Tuning a nanobody against an eL8/eL30 family protein

The target is a ribosomal protein eL8/eL30/eS12/Gadd45 domain-containing protein from Gemmatimonadota.

Target sequence: MGTTPAAASEPLLRLLGLGVRARTVVLGVEPVRTALKAGKIVCVIAAADLSPRANEKVVRLAQAKKIPVVPGPTAGELGERLGRPAIMVAGVLDRALARGLMQSARVEPRRED

Starting nanobody, numbered sequentially like the target: QVQLVESGGGVVQTGDSLMLSCTVSGHTISTASLGWFRQTPRKQREFVAAIGSSSSSTIYGNSVKGRFTVSRDNAKNMVYLRMNSLKPEDTAVYFCAVNLRSRFPQVIEEFYDYWGQGTQVTVSS

The predicted pose of the binder on its target:
């Protein structure tokens, strides 16, 4: 099993934690898929060890809707920080939070029209 | 343009070790993540290992954990895959791939922007 150092993941995990408490982040495959269909998601955080099922149900849908997908740490790391056993995907509802998350992972923000 | 070239493949015996190299040209890899994938004729491409911009940020496929090690040398713009305790099941074409937009390793091949042409590894019984 490979490792991701806590320091390298900490900025992203901190922002996600703030978003969960502020109710601007949704967690898990089905809640994120539902929010994507409703047009509420600004970006998706995908676990480093994302399952094929989560990729098909969420990430491919996000890509089809031109919603940025931010690569993140492992599902275990996301789960541990956010109070779950494991989290394959998170959906971000707030644009400022999404910008911070994308910068912490060095993903270019989607251009607004 | 960005190009990746794998080298170091060959025919070896069960239990042998082999090291694959991936040379990246056209862009620095210092802030990028890179991955190794493998494919046999009858199966979809399988994730092997990935490394983030930090050398300690690594993920391994379950079938290779404990046997394979991915590493990087930013000064040479290269990524390596050391394969120990090779088995016939490791026989495949091995591909190197790079994600220039993220520092985190990823198991999903769709996140990788550029791919090499592959190098054959064959492990005899």
């Amino acid at each position: 099993m490979g490792t991701t150092p806590a320091a390298a993941s900490e900025p992203l995990l901190r922002l996600l934690g703030l978003g969960v408490r502020a109710r601007t982040v949704v967690l898990g495959v089905e809640p994120v898929r539902t929010a994507l269909k409703a047009g509420k998601i600004v970006c998706v955080i995908a676990a480093a060890d994302l399952s094929p099922r989560a990729n098909e149900k969420v990430v491919r849908l996000a890509q089809a809707k031109k919603i940025p997908v931010v690569p993140g740490p492992t599902a275990g790391e996301l789960g541990e920080r956010l109070g779950r056993p494991a989290i394959m995907v998170a959906g971000v509802l707030d644009r400022a939070l999404a910008r911070g998350l994308m910068q912490s992972a060095r993903v270019e923000p989607r251009r607004e029209d | 343009q960005v190009q990746l070239v794998e080298s170091g493949g060959g025919v070896v015996q069960t239990g042998d070790s082999l090291m694959l190299s991936c040379t990246v040209s056209g862009h620095t890899i210092s802030t990028a993540s890179l991955g190794w994938f493998r494919q046999t004729p009858r199966k979809q491409r399988e994730f092997v290992a990935a490394i983030g911009s930090s050398s300690s940020s690594t993920i391994y496929g379950n079938s290779v954990k404990g046997r394979f090690t991915v590493s990087r040398d930013n000064a040479k713009n290269m990524v390596y895959l050391r394969m120990n305790s090779l088995k016939p099941e490791d026989t495949a074409v091995y591909f190197c791939a790079v994600n220039l937009r993220s520092r985190f390793p990823q198991v999903i091949e769709e996140f990788y922007d550029y791919w090499g042409q592959g190098t054959q590894v064959t492990v005899s019984s």

All structures and binding outcomes here come from computation, not measurement.

The first trial is F104L, in the binder's CDR3, where Phe104 rests against the target's Pro71, Gly72 and Ala105. If we introduce it, we see looser predicted binding. The variant has no reliable pose, perhaps because leucine cannot replace the broad, flat ring.

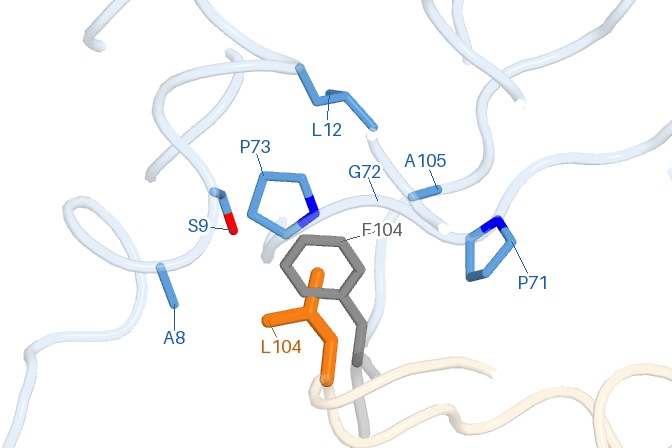
F104L near target Leu12, Pro71 and Ala105, with the old side chain gray, the new one orange and target residues blue. Each close-up shows one of several predicted models, with close polar atoms joined by dashes; only those that persist from model to model count as bonds in the text.

Next is S57T in CDR2, where Ser57 has no lasting contact with the target. With this mutation, the modelled interaction is essentially undisturbed. Threonine makes no lasting contact either, and serine stays.

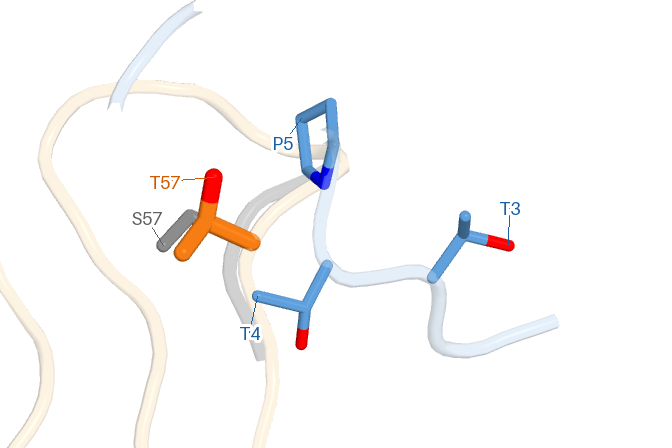
S57T near target Thr3, Thr4 and Pro5.

S57L puts a longer side chain in place of the same unengaged serine. Predicted binding improves. Leu57 lies against the target's Ala8, suggesting that it spans a gap serine and threonine cannot. This variant becomes the parent sequence, the baseline for what follows.

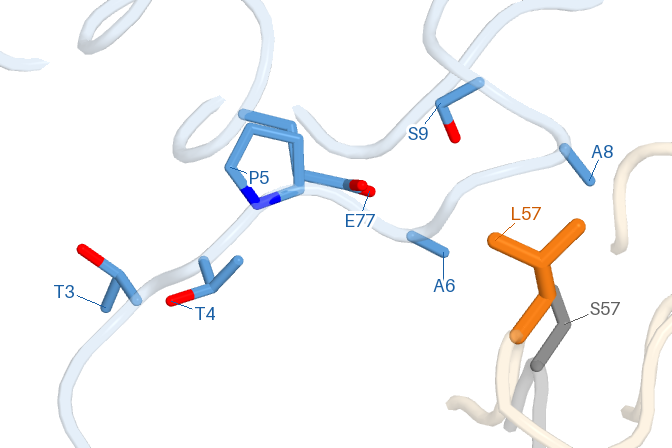
S57L near target Ala6, Ala8 and Ser9.

R103L replaces a CDR3 arginine that hydrogen bonds to the backbone of the target's Ser104 and pairs backbone to backbone with its Ala105. Compared with the parent sequence, predicted binding is far weaker. No dependable pose emerges, plausibly because leucine's side chain cannot donate a hydrogen bond.

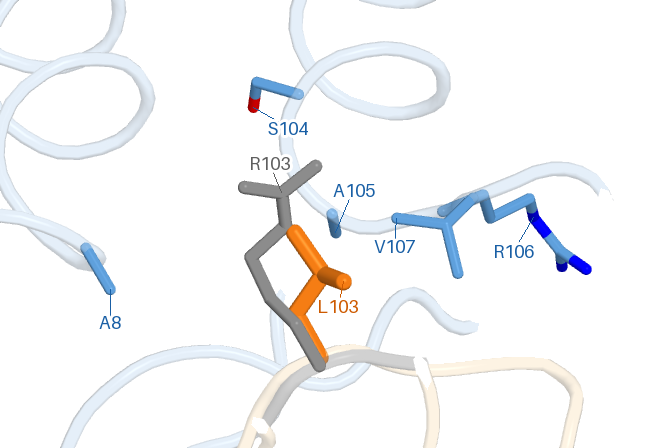
R103L, overlaid on the earlier pose, near target Ser104 and Ala105.

T31G/R103K changes that same arginine along with CDR1's Thr31, which grazes the target's Glu108. The model estimates that the pair boosts binding. Lys103 keeps the bonds to Ser104 and Ala105, adds one to the backbone of the target's Ala8, and packs against both alanines. The binder's Phe104 also gains Ala8 as Leu57 loses it, while Gly31 just brushes the target's Val107. Lysine's extra contacts may explain the gain, but neither mutation is tested alone. Both join the parent sequence.

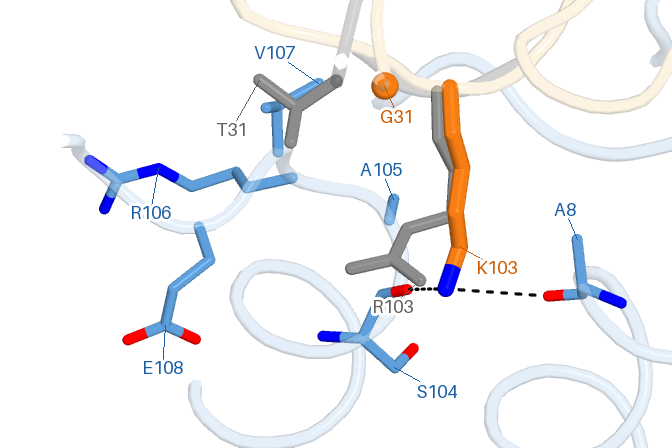
T31G/R103K near target Ala8, Ser104, Ala105 and Val107.

G31L/L100Q alters Gly31 and CDR3's Leu100, both in glancing contact with the target's Val107. Against the parent sequence, this variant loses on predicted affinity. Leu31 now packs against that valine, but Gln100 has no steady partner, and the binder's Leu57 loses a contact it had with the target's Ala6. These losses may outweigh the new packing, though either mutation could be responsible.

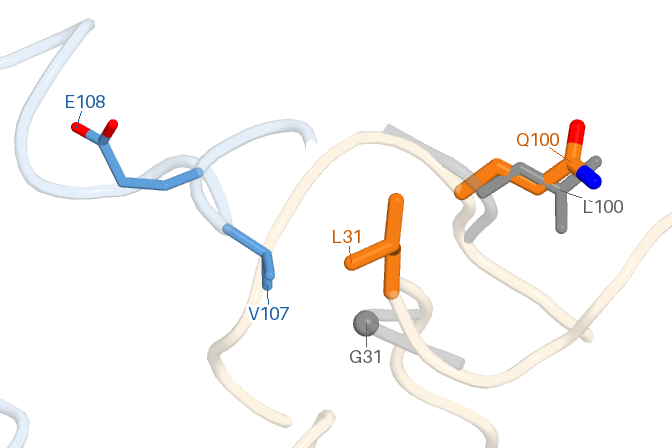
G31L/L100Q near target Val107 and Glu108, with the old binder overlaid on the new pose.

S102G removes a small CDR3 side chain that sits against the target's Pro71. When we introduce it, we see much looser predicted binding. Glycine only skims Pro71 and Ala105, and the pose shifts: the binder's Ile59 leaves the target's Asp49, and Phe104 leaves Pro71. Glycine's flexibility may unsettle the loop.

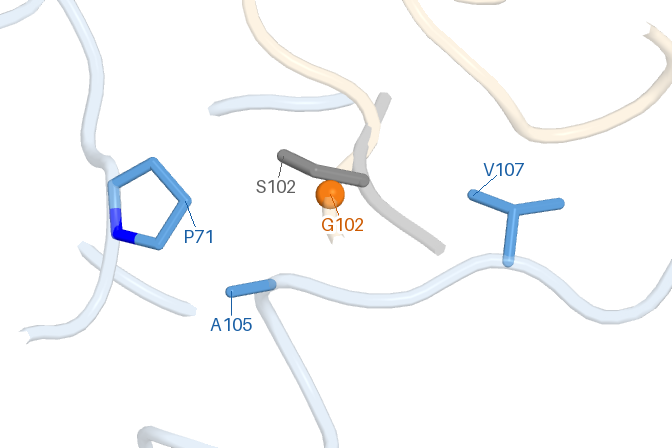
S102G near target Pro71, Ala105 and Val107.

S56Y enlarges a CDR2 serine that lightly touches the target's Ala6. The mutation undermines the modelled interaction. Tyr56 merely brushes the target's Thr3, Thr4 and Pro5. Neighbouring Leu57 trades Ala6 for Pro5 and Ala8, while Lys103 and Phe104 stop packing on Ala8. The ring seems to disturb existing contacts while adding little.

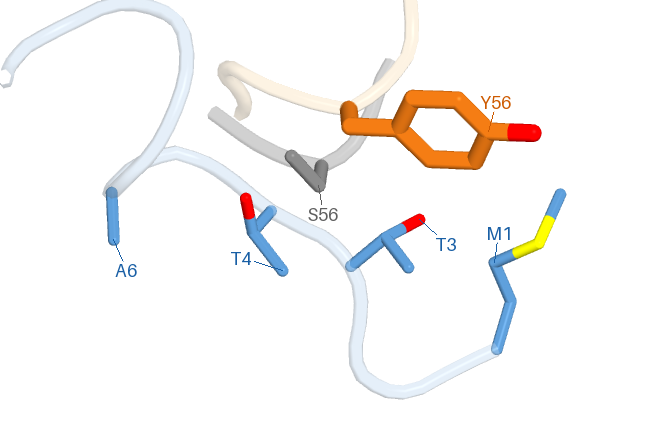
S56Y near target Thr3, Thr4 and Ala6.

V107T changes the binder's own Val107, in CDR3, which shares a backbone hydrogen bond with the target's Ala48 and packs against Asp49. Predicted binding deteriorates sharply, and the model cannot place the variant with confidence. Threonine has nearly valine's shape, so the likely problem is a polar hydroxyl where a methyl group used to pack.

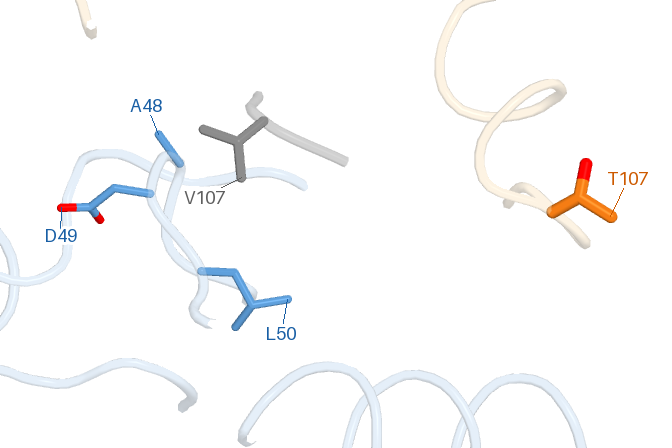
V107T, overlaid on the earlier pose, near target Ala48, Asp49 and Leu50.

F104L returns, now in a parent sequence whose Phe104 nestles among the target's Ala8, Ser9, Leu12, Pro71, Gly72, Pro73 and Ala105. The variant is predicted to be far weaker than its parent. Again there is no trustworthy pose, and leucine probably leaves this largely nonpolar pocket underfilled.

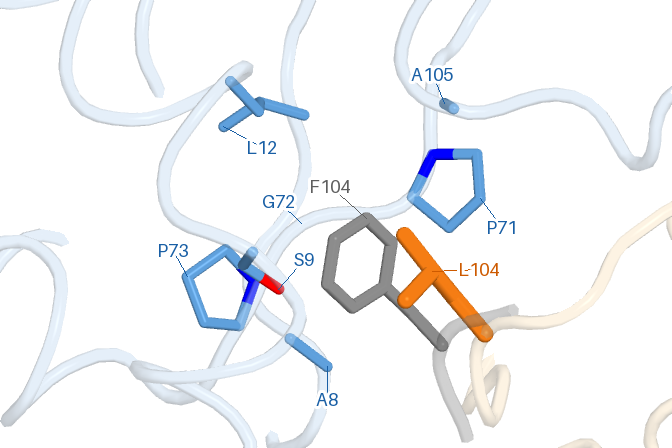
F104L near target Ala8, Leu12, Pro71 and Pro73.

L57S restores the original serine where Leu57 now lies against the target's Ala6. The model estimates that this greatly diminishes binding. Ser57 has no steady contact, the binder's Lys103 loses its backbone bond with Ala105, and Phe104 loses Pro71. Leucine in CDR2 may therefore help keep CDR3 seated.

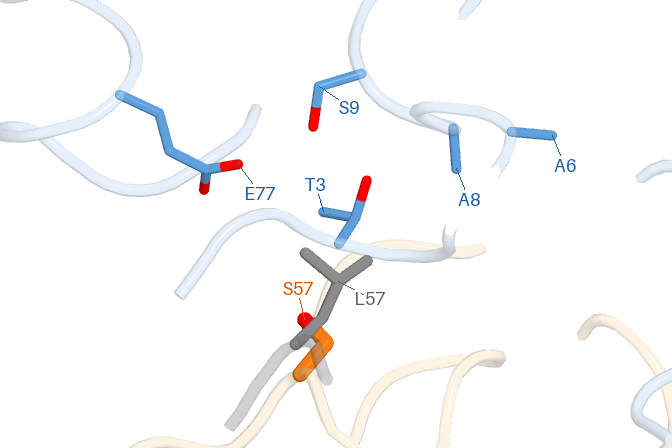
L57S near target Ala6, Ala8 and Ser9.

V107H again replaces the binder valine that holds the target's Ala48 and Asp49. This variant loses heavily on predicted affinity and finds no convincing pose. Histidine and threonine differ in size but are both polar, which suggests that the site prefers a nonpolar side chain.

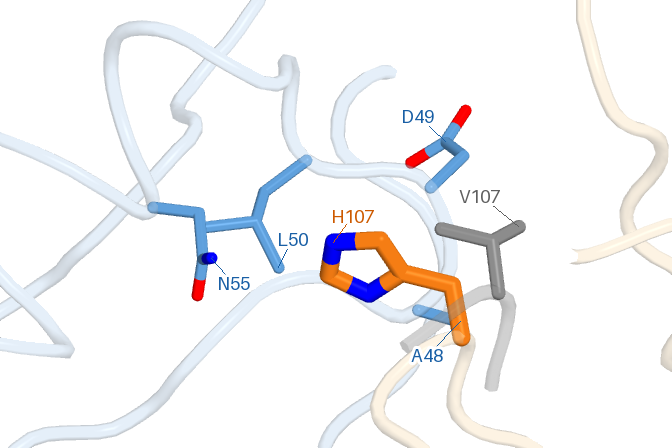
V107H near target Ala48, Asp49, Leu50 and Asn55.

T28G/G31S changes two CDR1 residues: Thr28 grazes the target's Arg110, and Gly31 its Val107. If we introduce the pair, predicted binding loosens. Gly28 has no steady contact, while Ser31 packs against the valine. These small changes do not clearly explain the result or separate the two mutations.

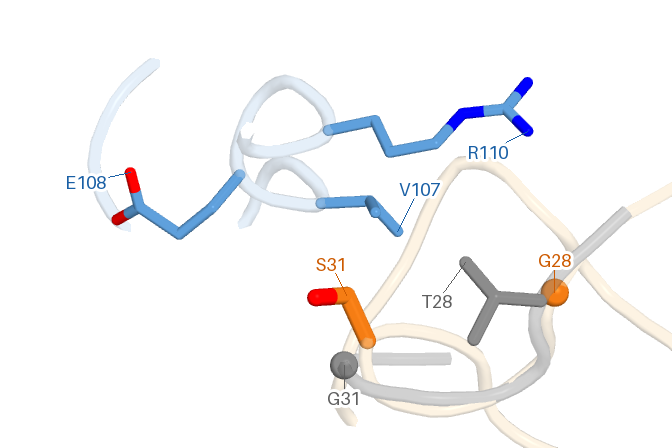
T28G/G31S near target Val107, Glu108 and Arg110.

S102A strips the hydroxyl from the binder serine beside the target's Pro71. The modelled interaction weakens as a result. Ala102 only brushes the target's Pro71, Ala105 and Val107, and farther along CDR3, Ile108 loses the target's Leu50 and Phe111 its Val69. Alanine costs less than glycine, suggesting that both the presence of a side chain and its hydroxyl help shape the loop.

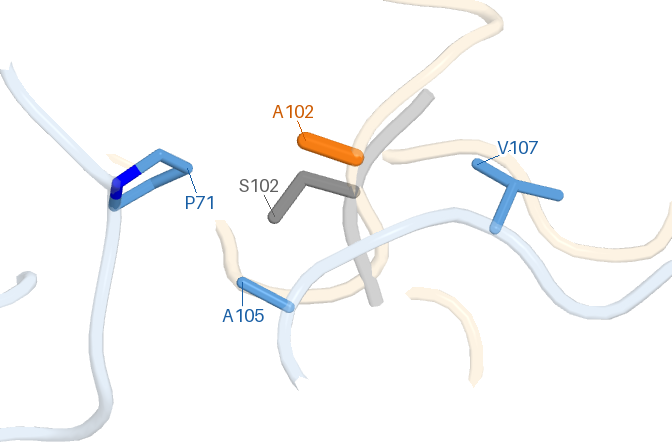
S102A near target Pro71, Ala105 and Val107.

Q106F replaces a CDR3 glutamine that packs against the target's Ala48 and Pro71. Predicted binding improves greatly. Phe106 keeps both contacts and adds Ala46, Ala47 and Leu50, a nonpolar patch that likely suits a ring better than an amide. The binder's Lys103 gives up Ala8 and packs on the target's Arg106. The gain comes even though Ser102 stops packing on Pro71 and the binder's Arg101 nears the like-charged Arg106. Q106F joins the parent sequence.

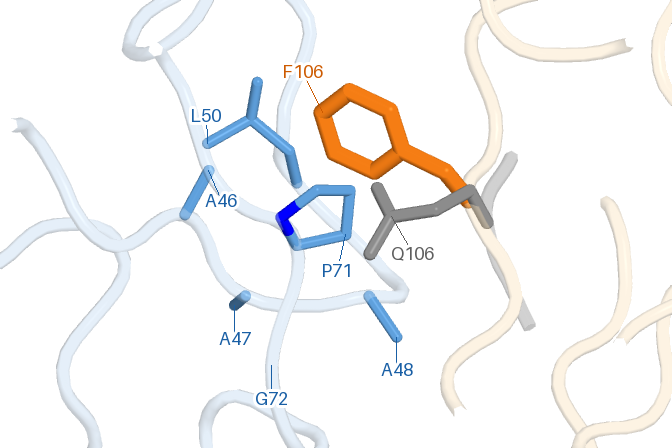
Q106F near target Ala46, Ala47, Ala48, Leu50 and Pro71.

F104I puts a branched side chain in place of the binder's ring in the target pocket around Leu12, Pro71 and Ala105. Next to the parent sequence, it is far weaker in prediction. As with leucine, no credible pose appears, again pointing to a need for the ring's size and flatness.

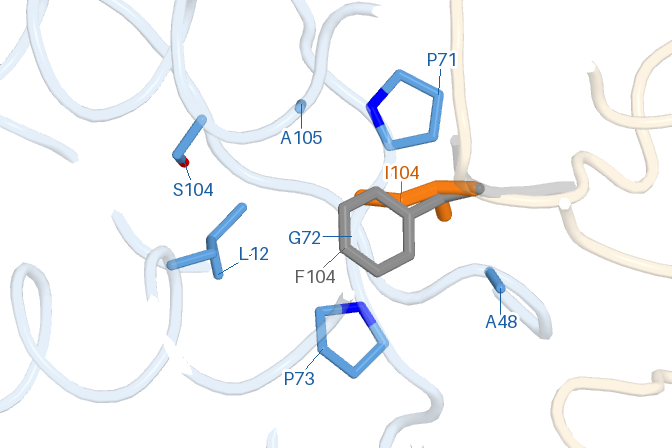
F104I, overlaid on the earlier pose, near target Leu12, Pro71 and Ala105.

F104W/I108L changes that pocket residue together with the binder's Ile108, which just touches the target's Asn55. The model estimates that the pair sharply diminishes binding. Trp104 keeps the pocket contacts except Ala8, Leu108 packs against Leu50 and Asn55, and Arg101 moves away from the target's Arg106. The contacts hardly explain so large a drop. Tryptophan may be too bulky, but it is not tested alone.

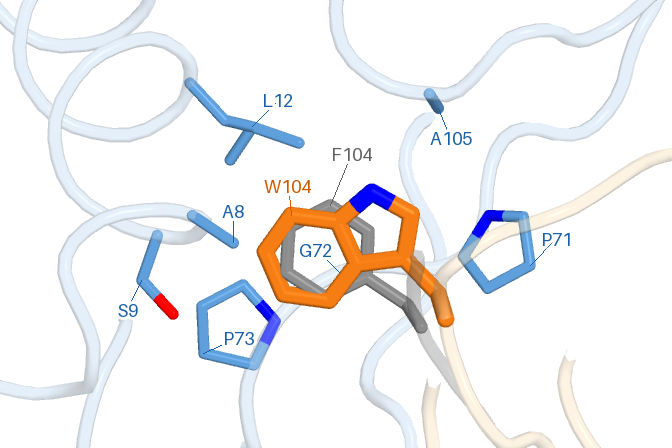
F104W near target Ala8, Leu12, Pro71 and Ala105.

S56L revisits the binder serine that skims the target's Ala6. Against the parent sequence, this variant roughly ties on predicted affinity. Leu56 packs against the target's Thr4 and Pro5, and Leu57 also gains Pro5. Extra contact with this possibly flexible end of the target seems to be worth little, and serine stays.

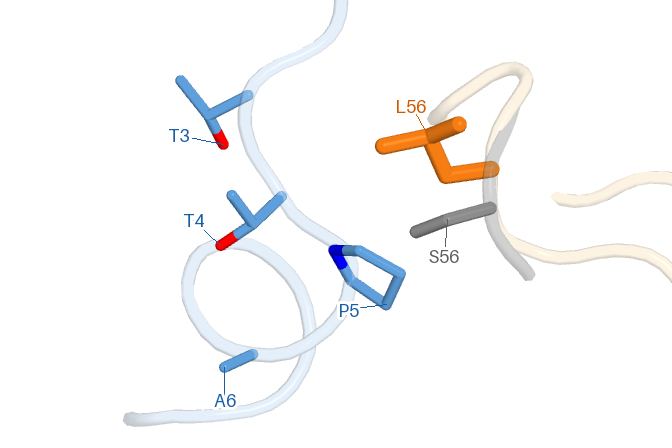
S56L near target Thr4, Pro5 and Ala6.

The best design is T31G/S57L/R103K/Q106F, which has a confidently modelled interface and is predicted to bind far better than the starting nanobody.

Its sequence: QVQLVESGGGVVQTGDSLMLSCTVSGHTISGASLGWFRQTPRKQREFVAAIGSSSSLTIYGNSVKGRFTVSRDNAKNMVYLRMNSLKPEDTAVYFCAVNLRSKFPFVIEEFYDYWGQGTQVTVSS

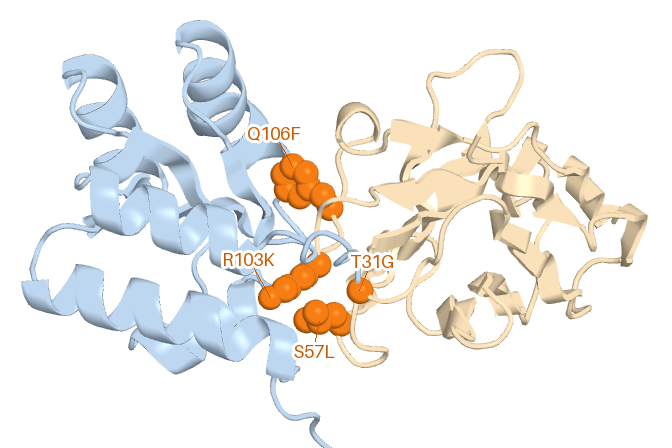
The whole final complex, with the target pale blue, the binder pale orange and side chains that differ from the start as orange spheres.

The predictions favor a binder that grips this target mainly through CDR3. They favor phenylalanine at binder position 104, in the pocket between the target's Leu12, Pro71 and Ala105, and another at 106, over its Ala46 to Ala48 and Leu50. Position 103 does best with a long hydrogen bond donor such as lysine, reaching the backbone of the target's Ser104. Position 107 suits nonpolar valine, with its backbone bonded to the target's Ala48, and 102 suits serine. In CDR2, Leu57 and Ile59 supply supporting nonpolar contacts.

The same predictions argue against aliphatic replacements at 104, leucine at 103, polar side chains at 107, trimming 102 or 57, and tyrosine at 56. Added contacts at the edge of the interface bring no dependable predicted gain, while the largest gain comes from covering a nonpolar patch at its centre.